Client: A phenylalanine sits among lysines and arginines on one face of toxin YoeB, from the Patescibacteria group. What suits a site like that? I have a 92-residue minibinder to start from.

Target: MMKIFLHPRFVKESDKLPKRIRTKLAFLLEVLAQNPFNDLLHTKKLAGDAAGFLSFRVTRDWRVIFYFQGKDTIEVLKVAHRKDVYK

Starting binder: LNLDLSQKLPLPKRMRRFFRRLAARIEADPASFDADDFDDIYDDIFEGGDDDDEGGNEDEEEYNVDIFAAAARFYEANGPRAFLRALLYQLQ

Co-folded model of the target and the binder:
Amino acid sequence: MMKIFLHPRFVKESDKLPKRIRTKLAFLLEVLAQNPFNDLLHTKKLAGDAAGFLSFRVTRDWRVIFYFQGKDTIEVLKVAHRKDVYK
Amino acid sequence: LNLDLSQKLPLPKRMRRFFRRLAARIEADPASFDADDFDDIYDDIFEGGDDDDEGGNEDEEEYNVDIFAAAARFYEANGPRAFLRALLYQLQ
């Protein structure tokens, strides 16, 4: 079980999401804590300038960006449109 | 806590629509159906425009996500043909 820290930016961005999406996101964060590479997340390691970060899928167009902070901890940074993952 | 598609589940309207669209998609071409299709159909129904207003009841939305998770696990474990049979059982 990973420890999950939520960056304030992620909290602010996620609060703007519709209820149905926020409910799915809460479930996906529980999945992330149990296994960050669970197939339900479609986790991808990011390349280039974003190397060291990962993303998981929330919906078709929306991703969550995170990284490992040591062996047992994840920091969840933000919600990003799939076009903006490398920003 | 862990819902199971081997039992008939009470399906809210959006979830029934989700199961109907999944079944239709798999029947059309089971060999091409994949996890992206599964996720896209869910997201089209639950993210997109709202034909029915079932309200924003947090308990129903949590139940819908629980069903979504159970369906995903079933599909991942059993493949599209067995999944279709489970969907049709649920839709009876």

Consultant: The binder lays its second and third helices against a target helix, a strand and the neighboring residues. All structures and effects here come from computation, and none from experiment. Each variant is compared with the parent sequence, meaning the best design up to that point.

Client: What does Y42D do in the binder's second helix?

Consultant: It is computed to be unfavorable. The tyrosine rests against the target's K24, and with aspartate the binder has no reliable placement. An acid might seem a natural partner for lysine, but lysine also has a long hydrocarbon stem, which a ring probably covers better.

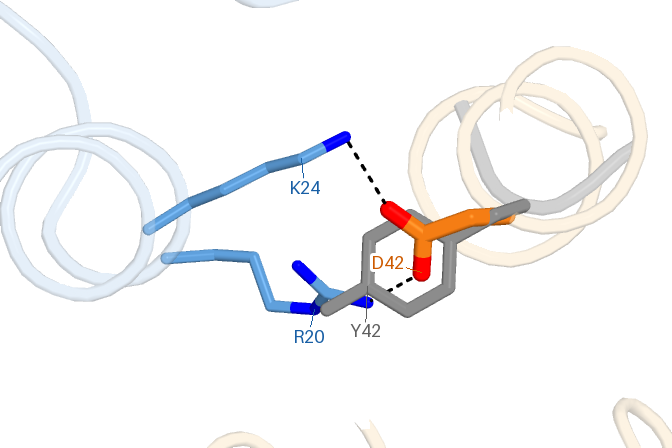
Y42D beside target R20 and K24, with the old side chain gray, the new one orange and target residues blue. Only one of the repeated predictions is pictured each time, with dashes for its possible hydrogen bonds; the text counts only contacts that most of the models share.

Client: And its neighbor, D43H?

Consultant: That mutation is computed to be strongly unfavorable. Binder D43 forms salt bridges with the target's K24 and R57, touches its T59 and hydrogen bonds to the backbone of its R60. Histidine yields no trustworthy arrangement. Being larger and mostly neutral, it presumably cannot replace a compact acid between positive charges.

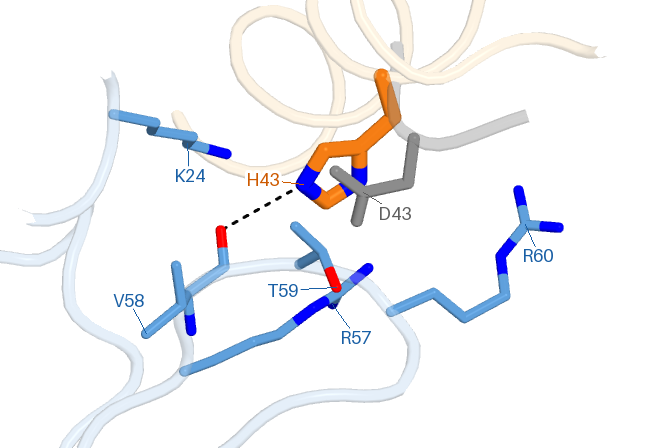
D43H with target K24, R57, V58, T59 and R60.

Client: What about E47Y, a turn further along?

Consultant: This variant is computed to be very unfavorable. Binder E47 lies against target I21 and T59 and hydrogen bonds to the threonine. Tyrosine can hydrogen bond too, but its rigid ring may not fit where the flexible glutamate does. The modelled complex is too uncertain to confirm that.

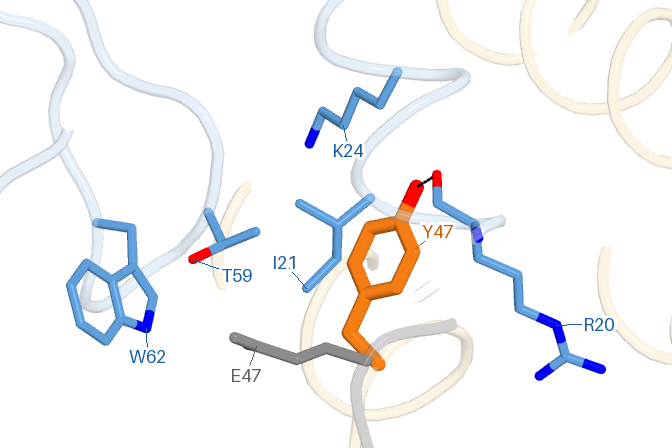
E47Y with target R20, I21, K24, T59 and W62.

Client: Suppose E47L comes together with E61W, in the third helix.

Consultant: The pair is computed to be unfavorable by a wide margin. Leucine cannot keep the hydrogen bond to target T59, while tryptophan adds bulk where binder E61 meets target R20 and T23. Both remove negative charge opposite a basic surface. No dependable pose emerges, and the blame cannot be divided between them.

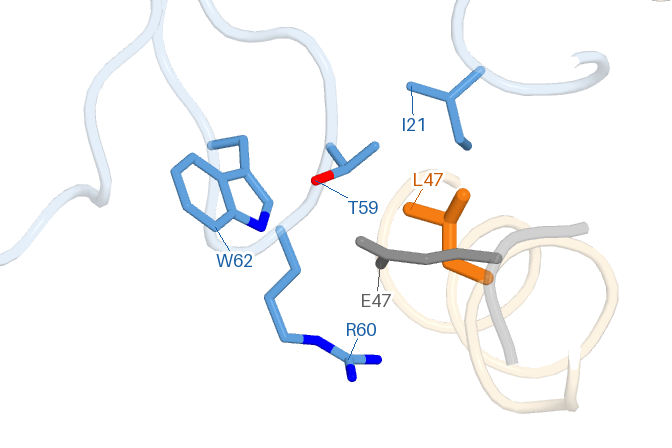
E47L, with the variant laid onto the earlier design's pose, near target I21, T59, R60 and W62.

Client: How does D44W fare in the second helix?

Consultant: It is computed to be strongly unfavorable. Binder D44 makes a salt bridge with R60 in a target loop. Tryptophan can stack on arginine in principle, but here the binder's position becomes uncertain. Lost charge, added bulk or both could be responsible.

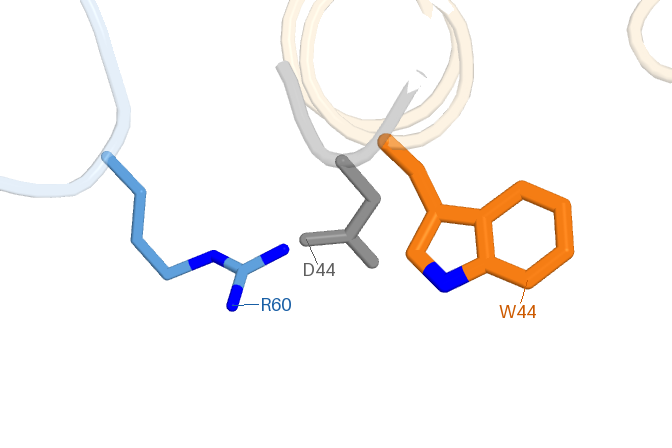
D44W beside target R60.

Client: And E61L alone?

Consultant: The effect is computed to be about neutral, so the parent sequence stays. Leucine keeps the glutamate's contacts with target R20 and T23 and also reaches target K19. Elsewhere, binder D51 gains a salt bridge with target R20, while binder E47 comes near the like-charged target D61. In this pose, position 61 seems able to do without its charge.

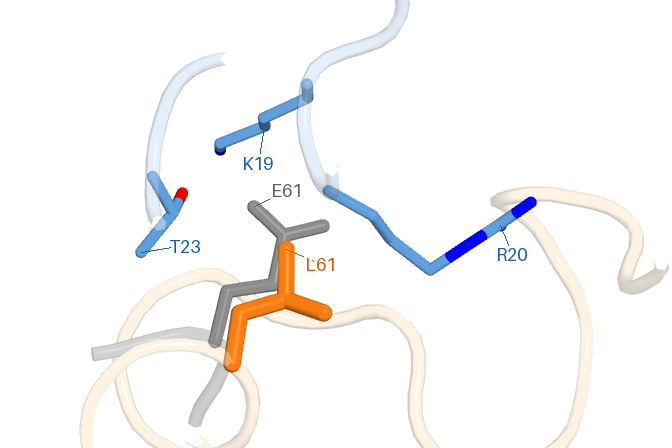
E61L with target K19, R20 and T23.

Client: What happens with V65D, in the same helix?

Consultant: Its computed effect is very unfavorable. The valine nestles against T23, K24 and F27 on the target helix, and the aspartate variant cannot be placed with confidence. Burying a carboxylate beside an aromatic ring likely costs more in lost water than the nearby lysine repays.

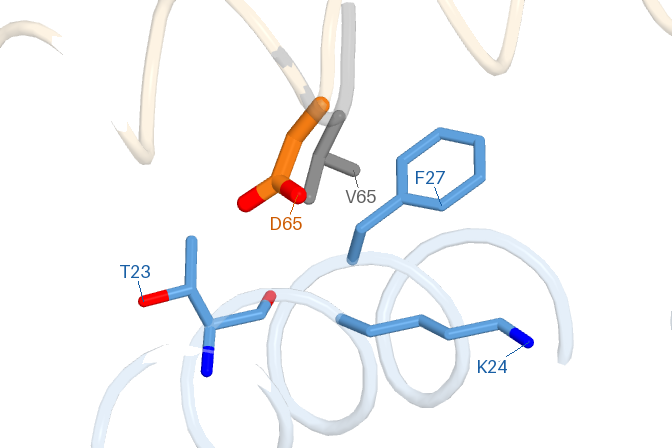
V65D, with the variant laid onto the earlier design's pose, near target T23, K24 and F27.

Client: What about F46V, back in the second helix?

Consultant: F46V is computed to be favorable, and this variant becomes the parent sequence. The phenylalanine's steady contact is a hydrogen bond from its backbone to target R20. Valine keeps that bond and also fits against target R20 and I21, while binder E47 leaves that isoleucine and approaches target D61. The compact hydrophobic side chain appears to settle more closely than the ring.

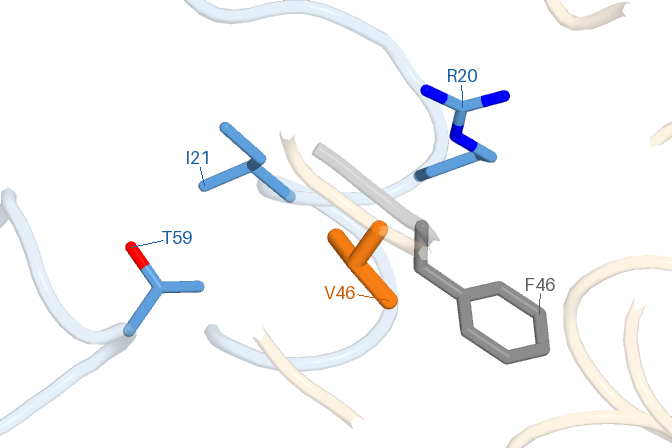
F46V with target R20, I21 and T59.

Client: On that parent, what do D44W and G48E do together?

Consultant: They are computed to be strongly unfavorable. The acid that pairs with target R60 is gone, and binder G48, which only grazes target R20 from the second helix, acquires a side chain. The resulting pose is unreliable. D44W alone fares similarly on the earlier parent, so this says little about G48E.

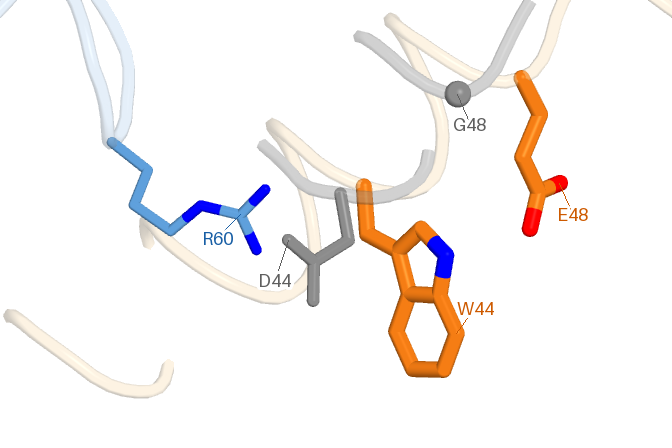
D44W and G48E, with target R60.

Client: And V46E?

Consultant: That is computed to be heavily unfavorable. Valine's contacts with target R20 and I21 give way to a complex with no settled geometry. Although glutamate could pair with arginine, I infer that this spot prefers a small nonpolar group against the isoleucine and the arginine's stem.

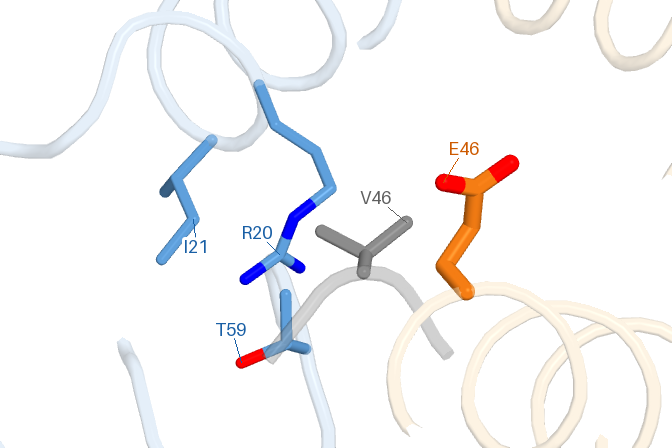
V46E with target R20, I21 and T59.

Client: What does D66H do in the third helix?

Consultant: It is computed to be favorable and is carried forward. The aspartate has no steady contact with the target, and histidine only brushes the target's F27. Nearby, binder V65 gains contact with target K24, and binder F68 with target L40. Removing a charge beside the aromatic patch may help the helix settle, but the histidine's own contact explains little.

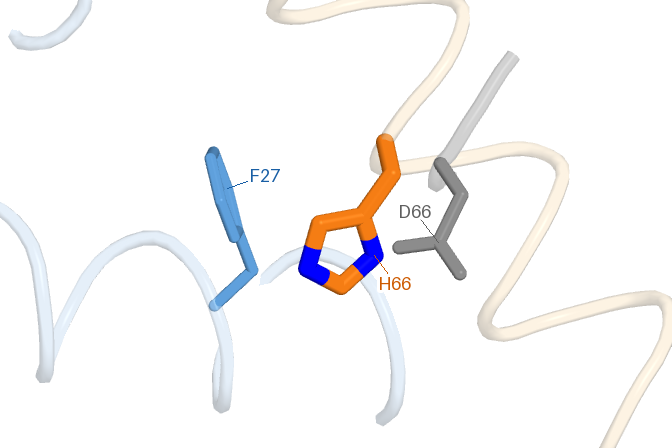
D66H beside target F27.

Client: How about D39Q in the binder's second helix?

Consultant: This mutation is computed to be unfavorable. The aspartate hydrogen bonds to target H42. Glutamine instead bonds to target K24 and the backbone of target L40, and leans on that leucine. The pose shifts: binder D36 takes over target H42, while target R20 loses its contact with binder R14 and its bond to the backbone of binder V46. The local gains apparently do not cover the cost of rearranging.

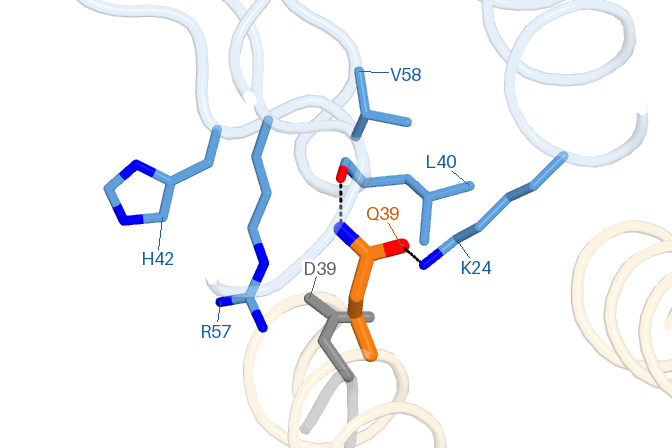
Binder D39Q with target K24, L40, H42, R57 and V58.

Client: What if Y42L is combined with D51R, in the loop after that helix?

Consultant: The combination is computed to be very unfavorable. It removes the ring lying on target K24 and reverses the charge of binder D51, which has no stable contact in the parent sequence. No convincing pose results. Poorer packing and repulsion from the basic surface are both plausible, and this variant cannot separate them.

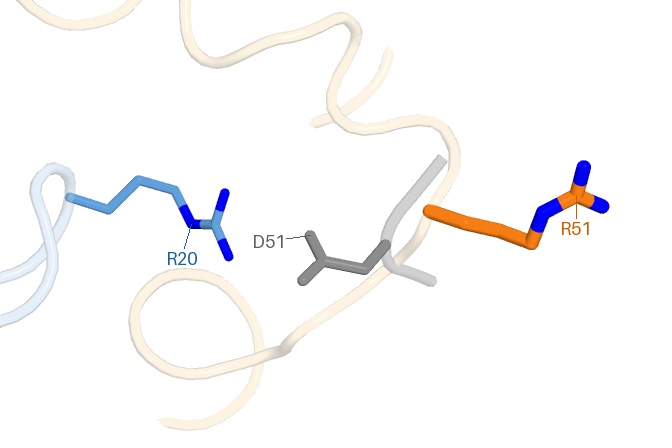
D51R near target R20.

Client: And D36G with D39Q, both in the second helix?

Consultant: Together they are computed to be strongly favorable, and both enter the parent sequence. Binder D36 makes only glancing contact with target H42, whereas G36 hydrogen bonds to it through its backbone. Binder Q39 gives up that histidine, bonds to target K24 and the backbones of target L40 and R57, and lies along the arginine. The pose shifts, bringing binder D34 and A35 against the target's D39, parting binder R14 from target R20, and breaking the salt bridge from binder D40 to target R60.

Since D39Q alone is unfavorable on the same parent, the glycine makes the difference here, perhaps by letting the helix approach closely enough to seat the glutamine. What D36G does alone is unknown.

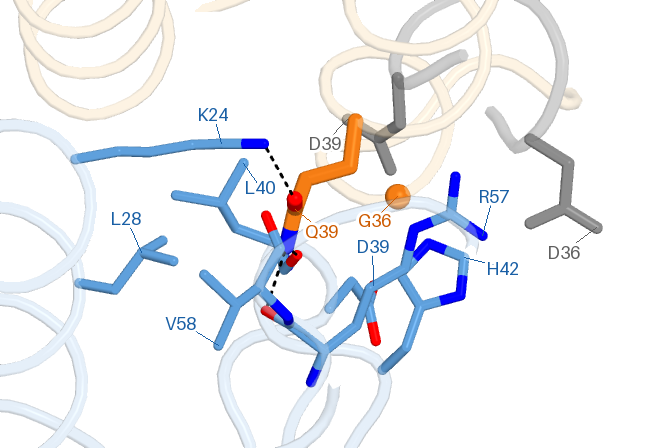
Binder D39Q and D36G with target K24, L28, D39, L40, H42, R57 and V58.

Client: What does D40E do from there?

Consultant: It is computed to make little difference and is not kept. Glutamate preserves the aspartate's salt bridge with target R57 and adds contact with target H42. This second-helix position seems to accept either length of acid.

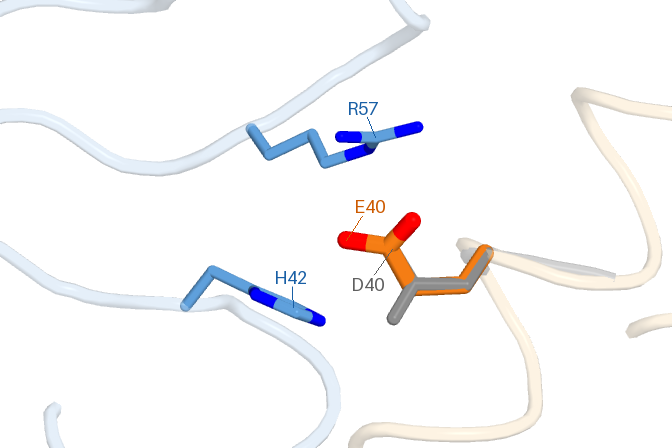
D40E with target H42 and R57.

Client: How does D44W behave on this parent?

Consultant: Here it is computed to be unfavorable. Tryptophan merely skims target R60, in place of the salt bridge. Binder E47 also loses its bond to that arginine's backbone and pairs with target R20, and binder Q39 no longer rests along target R57. The large ring seems to disturb its surroundings while offering little in return.

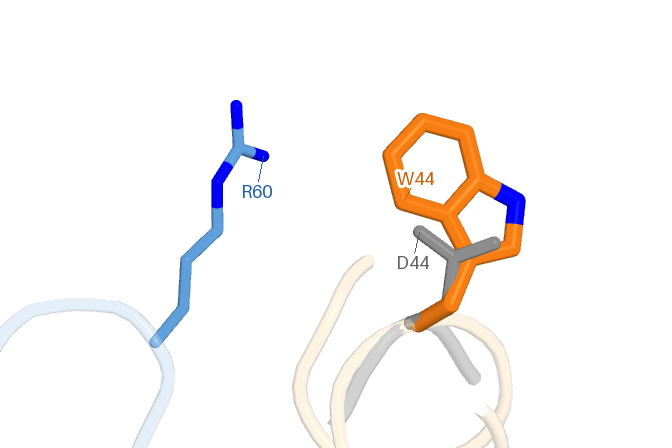
D44W next to target R60.

Client: And Q39S?

Consultant: The computed result is roughly neutral, so glutamine stays. Serine keeps the hydrogen bond to the backbone of target L40 and touches that leucine, but drops the bonds to target K24 and R57. Binder D43 and D44 lose their polar links to target R60, while binder D40 bonds to target H42 and binder E47 pairs with target R20. These exchanges may cancel. They also suggest that the trouble with D44W goes beyond a lost salt bridge.

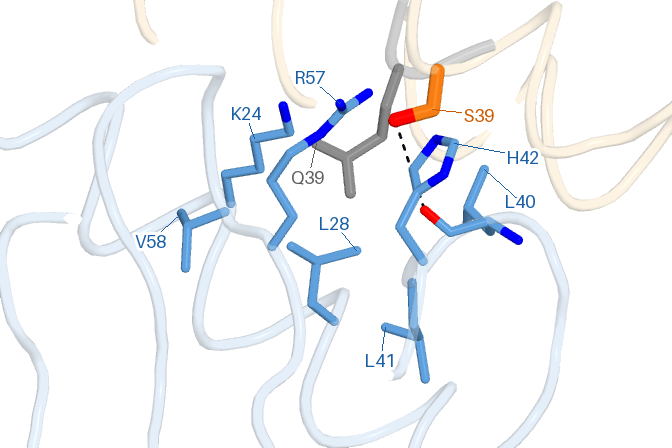
Q39S with target K24, L28, L40, L41, H42, R57 and V58.

Client: What about E47L with E61D?

Consultant: That variant is computed to be strongly unfavorable. In the parent sequence, binder E47 touches target R60 and hydrogen bonds to its backbone, whereas leucine sits against target R20 and K24. The shorter binder D61 still touches target R20 but loses the glutamate's salt bridge. The pose shifts, and binder D34 and A35 lose contact with target D39 and L40, respectively. Either lost polar link could matter, so neither mutation can be singled out.

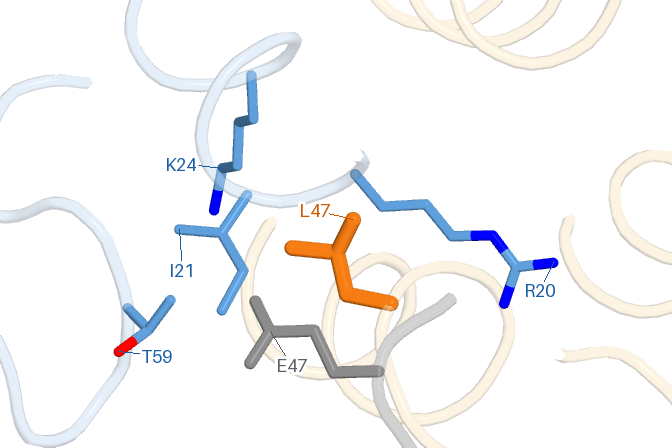
E47L, with the old binder laid onto the new pose, near target R20, I21, K24 and T59.

Client: Which design comes out best overall?

Consultant: The one carrying D36G, D39Q, F46V and D66H. It is computed to be far more favorable than the start, and its interface is predicted with confidence.

Its sequence: LNLDLSQKLPLPKRMRRFFRRLAARIEADPASFDAGDFQDIYDDIVEGGDDDDEGGNEDEEEYNVHIFAAAARFYEANGPRAFLRALLYQLQ

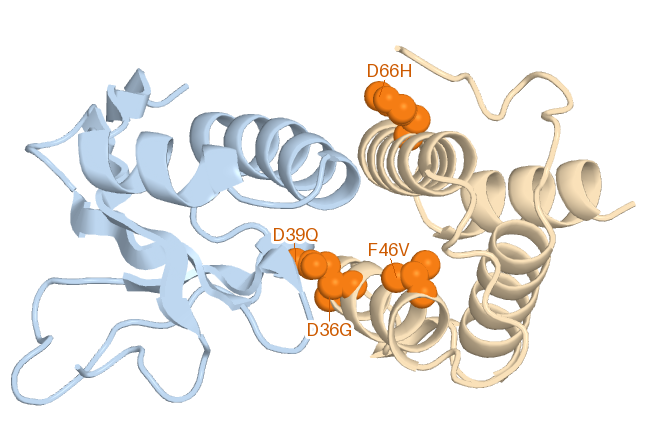
The whole final complex, with the target pale blue, the binder pale orange and side chains that differ from the start as orange spheres.

Client: So what does this target want from a binder?

Consultant: The predictions favor acids facing its basic residues. Binder D43 sits between target K24 and R57, supported by either acid at binder position 40 and by D44 and E47 facing target R60. In the final model, binder E61 and E62 also pair with target R20 and K19, and binder R73 with target E30, although leucine is tolerated at 61 in the starting design.

They also favor nonpolar cover for the target helix: binder Y42 on target K24, V65 on target R20, T23 and K24, and binder F68, A69 and A72 around target F27. Valine is preferred at binder position 46, though it has no steady contact in the final pose, and histidine is preferred to aspartate at 66. Near target L40 and H42, the favored pairing is glycine at binder position 36 with a neutral hydrogen bonder, glutamine or serine, at 39.

They disfavor rings in place of the binder's acids at 43, 44 and 47, and acids at 42, 46 and 65. Even on this positively charged face, negative charge is predicted to suit only certain positions, and the stems of lysine and arginine are best treated as surfaces to pack against.